# A minibinder against a Leptospira thioredoxin-like fold protein

Target, a thioredoxin-like fold domain-containing protein from Leptospira: MIKRKIQLSWKNVSLFSLSLIGTSWLGFSVWNYWNNMKIDPWKRSADSPARILAEKNGKLILFLIEPETCFDCKEIRIVLEDLPELKNRFVFDSIGEKEDPTRYEAISLDDRYSEELEALANGRGAWGVKNVSDEILFLKKGVPGIKEGTILLELAEKNRFRSKEEESLKQP

Starting binder, 72 residues: MKFSAEEIKELMKNNPEELIEILERNESEDLARVVELYFSSLDDELLRRFLRAYFTGNIEEIKKVLEEAKEQ

Predicted starting complex, target first:
């Protein structure tokens, strides 16, 4: 009987191997689920360069959410990252679909900003301002114009005044 | 409100003040058409000047940059 030793042996080895793979996959899936429940996709780690620089200088974070195919992201970057009116007022950070697709997807599904984030499916950038605690102050779509410039500069000034007041209260 | 490339060209030729008012409404689709129409074969310096003028609301600079871009 050919099936006695070899078939039982291979069948048991195969069942044991599938059990190990299944258990490992379940453990990995539970760990990922637990980590995803703990992680707000908008939050940066404490050692992110943008967060460190923003905290050190008392600045807000100006961020760009960039789809892999983006029609206006070059122009948005020029305004947000390179223009002298903003360069010293904010810390720039980017969230790219190419660089971090899991985080990008989680952000893109945030119902609080569905109108603005719909732009991402149309190949347009979305951008906004958040504080060092990753609290989003607002989100916009497309290339910033004079309306958004007024909002940004007023917000930067309010934040600078608040930061100076907090620093004064800390001094003995 | 979307405009075609031909409508933007006619508007720039005939009534550039109205074009600038449309851009000031922050209609990003209209801005993308202006960028494509006038800056697609790019001098990056001219594009940066345009975007800065658009961001700061400097209408005179917008007109100047658009005329320079049309000559290129």
């Amino acid at each position: 009987m050919i099936k006695r030793k070899i078939q039982l042996s291979w069948k048991n080895v195969s069942l044991f191997s599938l059990s190990l793979i299944g258990t490992s996959w379940l453990g990995f899936s539970v760990w990922n689920y637990w980590n995803n429940m703990k992680i707000d996709p908008w939050k940066r780690s404490a050692d992110s360069p943008a967060r460190i620089l923003a905290e050190k200088n008392g600045k807000l974070i100006l961020f760009l959410i960039e789809p892999e195919t983006c029609f206006d992201c070059k122009e948005i970057r020029i305004v947000l990252e390179d223009l002298p009116e903003l360069k010293n007022r904010f810390v720039f950070d980017s969230i790219g679909e190419k660089e971090d697709p899991t985080r990008y997807e989680a952000i893109s599904l945030d119902d609080r900003y569905s109108e603005e984030l719909e732009a991402l499916a149309n190949g347009r950038g979305a951008w906004g301002v958040k504080n060092v605690s990753d609290e989003i102050l607002f989100l916009k779509k497309g290339v910033p114009g004079i309306k958004e410039g007024t909002i940004l500069l007023e917000l930067a000034e309010k934040n600078r005044f608040r930061s100076k007041e907090e620093e004064s209260l800390k001094q003995p | 409100m979307k405009f075609s490339a031909e409508e933007i060209k006619e508007l720039m030729k005939n009534n550039p003040e109205e074009l600038i008012e449309i851009l000031e409404r922050n209609e990003s689709e209209d801005l993308a058409r202006v960028v494509e129409l006038y800056f697609s074969s790019l001098d990056d310096e001219l594009l940066r000047r345009f975007l800065r003028a658009y961001f700061t609301g400097n209408i005179e600079e917008i007109k100047k940059v658009l005329e320079e871009a049309k000559e290129q």

The site combined a hydrophobic patch (target I78, V79, L83, L86 and L152), a stretch running from loop into helix (target V143 to G149), and charged residues including target K74, E75, D82, E85 and R124. Binder helix 4 lay across the patch, with helix 3 contributing further contacts. All structures and binding effects were computed rather than measured, and may be mistaken.

## Helix 4 and its surroundings

Trial 1. With R25→Y/F55→R in place, predicted binding was far weaker than for the starting design. Binder F55 had nestled among target V79, L83, L86, P144, G149 and L152, while binder R25 only grazed target K147. The variant could not be placed reliably on the target. Putting a charge into a hydrophobic pocket was the likelier cause, though neither substitution was tried alone.

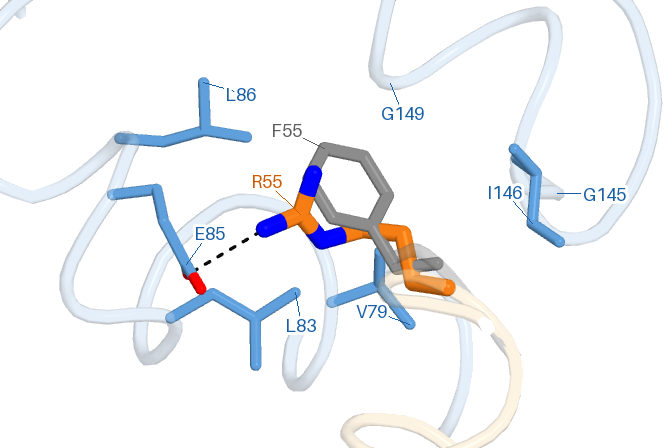
F55→R near target V79, L83, L86 and G149, with the old side chain gray, the new one orange and target residues blue. The close-ups each come from a single predicted structure, whose polar contacts are dashed; the text counts only contacts that most of the models share.

Trial 2. Predicted affinity for the F39→L/T56→L variant went up. Binder position 39, in helix 3, made no lasting target contact with either residue. Binder L56 leaned on target E85 as threonine had, while the binder's D44 lost its salt bridge to target K74 and its R52 left target P84. These contacts did not explain the gain. Both substitutions were carried forward.

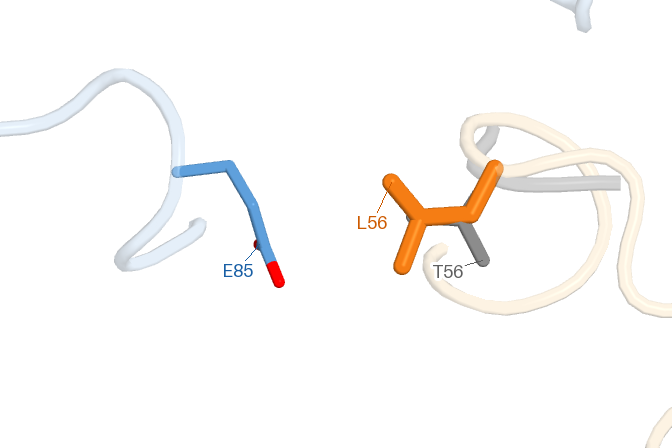
T56→L beside target E85.

Trial 3. The S40→N/Y54→F variant was predicted to associate about as readily as the best design so far, and was not kept. Binder position 40 stayed at the fringe of the interface. Binder F54, like tyrosine, rested on target P144 and G145 and made a backbone-to-backbone hydrogen bond with target I146, suggesting that the hydroxyl was dispensable.

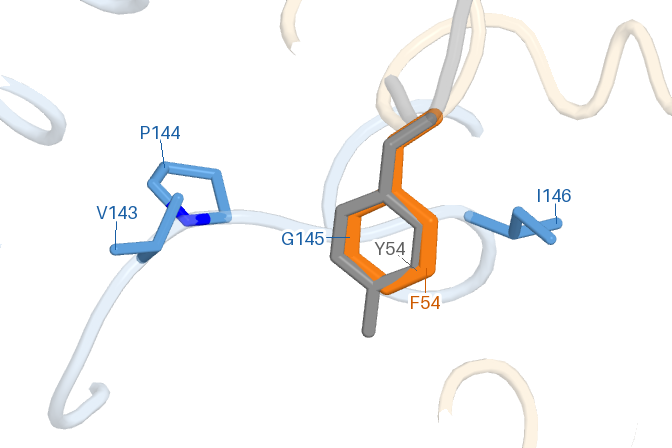
Y54→F beside target V143, P144, G145 and I146.

Trial 4. Checked in silico, E24→L/R52→N looked like a downgrade and was dropped. Binder position 24 lost its faint contact with target I146 and K147. Binder N52 still touched target L83 but lacked arginine's salt bridge to target E85. Binder D44 regained target K74, yet binder F55 lost target L152 and L153. Looser seating of that ring may have contributed.

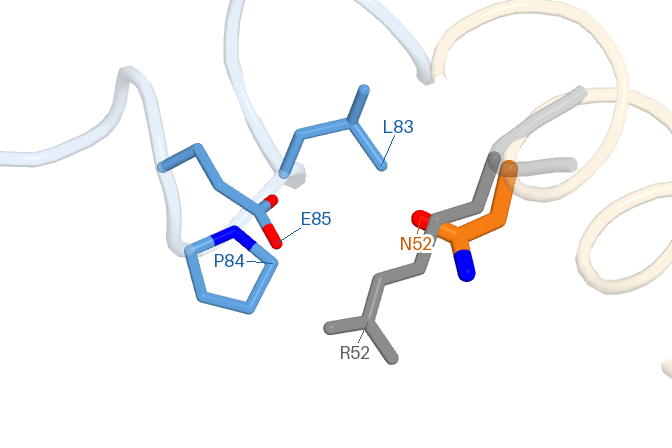
R52→N near target L83, P84 and E85.

Trial 5. Carrying N26→G/V34→M/Y54→H, the binder was expected to bind more strongly than the best design so far. Binder H54 kept the backbone hydrogen bond and lay against target G145 and I146 instead of P144 and G145. Binder G26 brushed target K147, and binder M34 had no persistent contact.

Elsewhere, binder L47 left target I78, but binder R33 gained a hydrogen bond to the target's F71 backbone, contact with its D72 and a salt bridge with its E75. An arginine settling onto this acidic edge could explain the gain, though no single substitution could be credited. All three were carried forward.

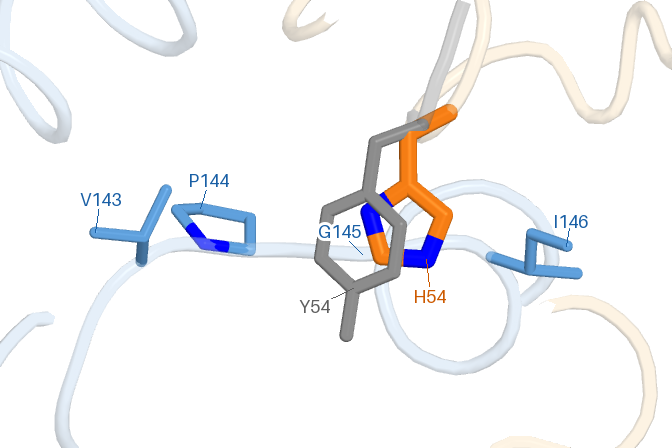
Y54→H beside target P144, G145 and I146.

## The hydrophobic patch

Trial 6. With G26→S/E29→D/L51→F in place, modelled binding was far weaker than for the best design so far, and no dependable bound arrangement emerged. Binder L51 had fitted against target E75, I78 and V79, where phenylalanine may have been too bulky. Shortening binder E29 could also have broken its salt bridge to target R124, and serine may have constrained the binder loop at 26. None was kept.

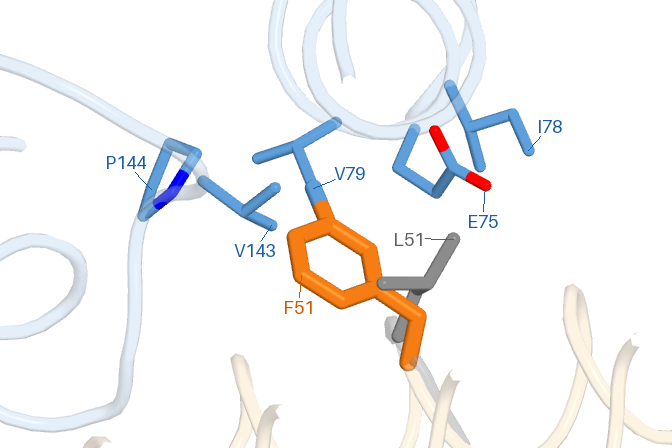
L51→F near target E75, I78 and V79.

Trial 7. Predicted affinity for the F55→M/G57→M variant fell sharply, and it was discarded. Binder M55 retained only target L86 and G149 from the ring's partners. Binder M57, in the adjoining loop, pressed on target I146, but binder H54 lost its hydrogen bond to that residue and its contact with target G145. Methionine probably filled the pocket poorly, and replacing glycine may have disturbed the nearby backbone.

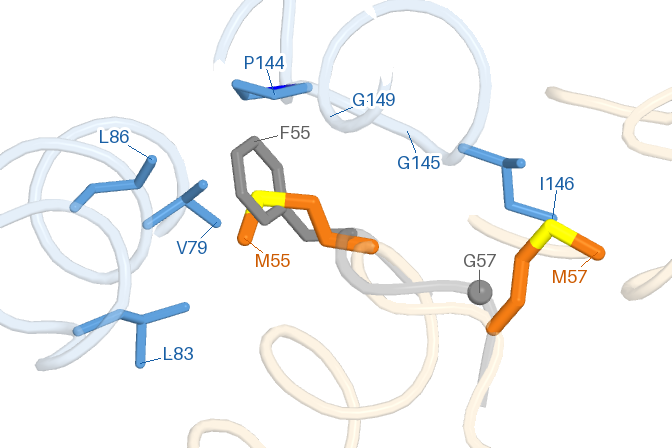
F55→M/G57→M near target L86, G145, I146 and G149.

Trial 8. In silico, R33→I/F55→L looked like a step down and was not kept. Binder I33 only skimmed target F71 and R124, without arginine's hydrogen bond or salt bridge. Binder L55 held target V79, L86, P144 and G149 but missed L83, L152 and L153. Either the lost polar contacts or the smaller pocket residue could have been responsible.

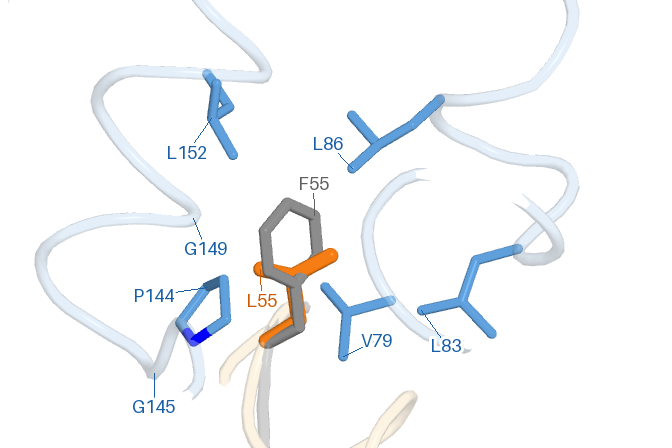
F55→L among target V79, L83, L86, P144 and L152.

## The binder scaffold and the interface rim

Trial 9. The K2→H/I8→A/E17→D variant was predicted to associate more readily than the best design so far. These binder positions, in the opening loop, helix 1 and helix 2, had no stable target contact before or after. Binder H54 stopped packing against target I146 but kept the hydrogen bond. The contacts offered no explanation for the improvement. All three substitutions were carried forward.

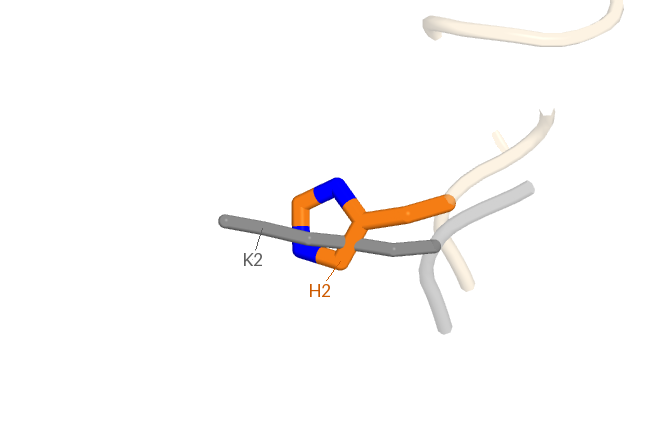
K2→H, with no target residue close enough to be drawn.

Trial 10. Carrying L42→V/R52→H, the binder was expected to bind about as well as the best design so far, which stayed unchanged. Binder position 42 remained off the interface. Binder H52 gave up the salt bridge to target E85 but kept target L83, and it both touched target I78 and hydrogen-bonded to its backbone. Binder L56 also reached target L83. The new contacts plausibly offset the lost charge pair.

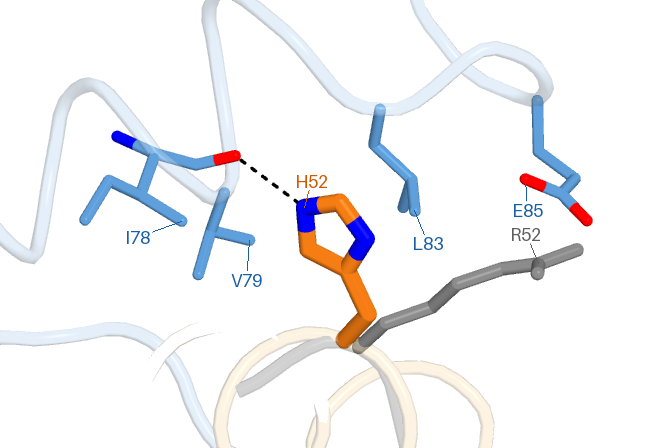
R52→H near target I78, L83 and E85.

## Helix 3 and its neighbours

Trial 11. With E29→D/R33→Y/F55→L in place, computed binding was weaker than for the best design so far. The shorter binder D29 no longer reached target R124, binder Y33 merely grazed target F71, and binder L55 lost target L83 and L152. New packing of binder E24 and H54 against target I146 apparently did not compensate, and the variant was dropped.

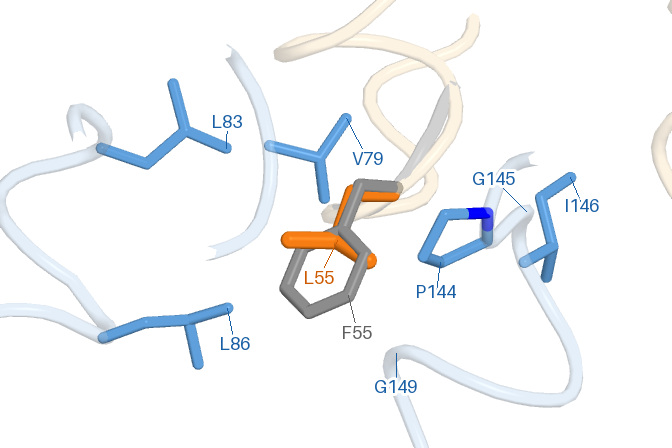
F55→L near target V79, L83, L86, P144 and G149.

Trial 12. Predicted affinity for the E29→R/R33→S/H54→N variant dropped steeply, and it was set aside. Reversing the charge at binder position 29 exchanged the salt bridge with target R124 for a hydrogen bond to the backbone of target V143. Binder S33 lost hold of the acidic edge, and binder N54 only brushed target G145 and I146, without the backbone hydrogen bond. Three anchors changed together, so their shares were unclear.

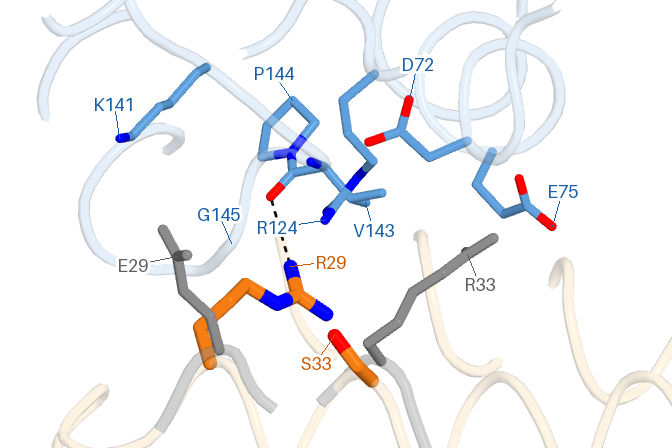
E29→R/R33→S near target D72, E75, R124 and V143.

Trial 13. Checked computationally, E24→Y/R25→L/R33→Y looked like a downgrade and was not kept. Binder Y24 settled against target I146, but binder L25 and Y33 had no lasting contacts. Besides R33's interactions, the binder lost its E29 and R48 salt bridges to target R124 and D82, and its E36 contact with target V143. The polar losses likely outweighed the added aromatic contact.

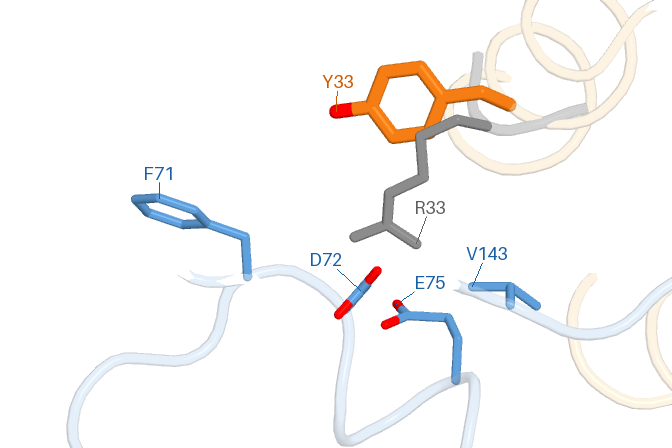
R33→Y near target F71, D72 and E75.

Trial 14. The L23→D/E24→P/E36→L variant was predicted to associate far less readily than the best design so far, and was discarded. Binder L36 touched target V143 as glutamate had, while binder positions 23 and 24 lost their light contact with target I146. The binder shifted: its R52 gained packing against target E85, but its R33 lost target F71, D72 and E75. Aspartate and proline both suit helices poorly and may have distorted helix 2.

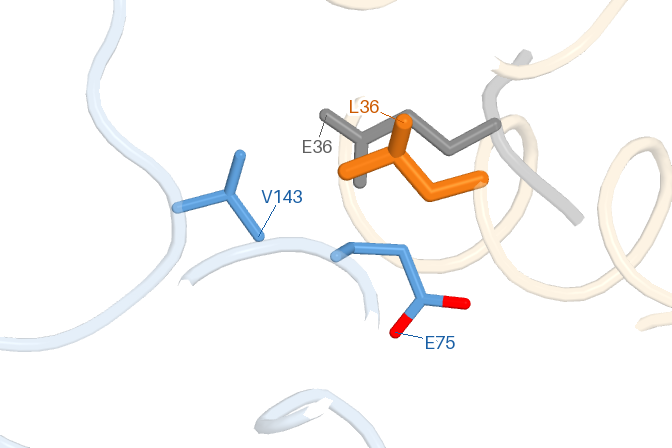
E36→L near target E75 and V143.

## The charged residues of helix 4

Trial 15. Carrying I22→L/D44→E/R52→H, the binder was predicted to bind much like the best design so far, and the substitutions were not kept. Binder position 22 stayed off the interface. Binder D44 was by then paired with target K74 again, and glutamate preserved that salt bridge. Binder H52 once more traded target E85 for I78, apparently an even exchange. Binder L56 reached target L83, and binder R25 gained a backbone hydrogen bond to target K147.

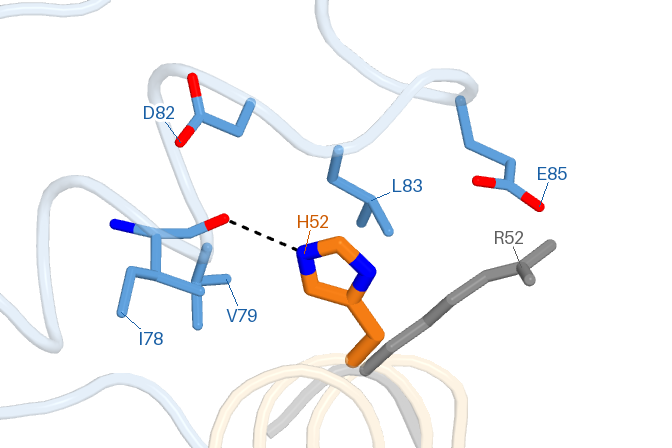
R52→H near target I78, D82, L83 and E85.

## The whole interface

The best design came from trial 9 and was predicted to bind far better than the start. It carried K2→H/I8→A/E17→D/N26→G/V34→M/F39→L/Y54→H/T56→L.

Final binder: MHFSAEEAKELMKNNPDELIEILERGESEDLARMVELYLSSLDDELLRRFLRAHFLGNIEEIKKVLEEAKEQ

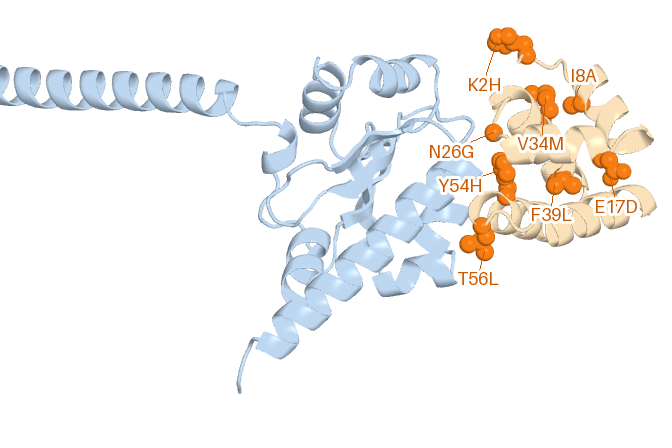
The final complex, with the target pale blue, the binder pale orange and side chains that differ from the start as orange spheres.

The predictions favored a hydrophobic centre on binder helix 4, with L51 against target I78 and V79, and F55 filling the pocket between target L83, L86, P144 and L152. Tyrosine, phenylalanine or histidine at binder position 54 each supported the backbone hydrogen bond to target I146.

Around that centre, they favored complementary charges: binder E29, R33 and R48 facing target R124, E75 and D82, respectively. Binder position 44 accepted either acid opposite target K74, and position 52 accepted arginine or histidine.

The predictions argued against smaller or charged residues at binder position 55, a bulky ring at 51, replacing E29 or R33, and helix-disrupting residues in helix 2. Each of these came alongside other substitutions, so their individual costs remained inferences.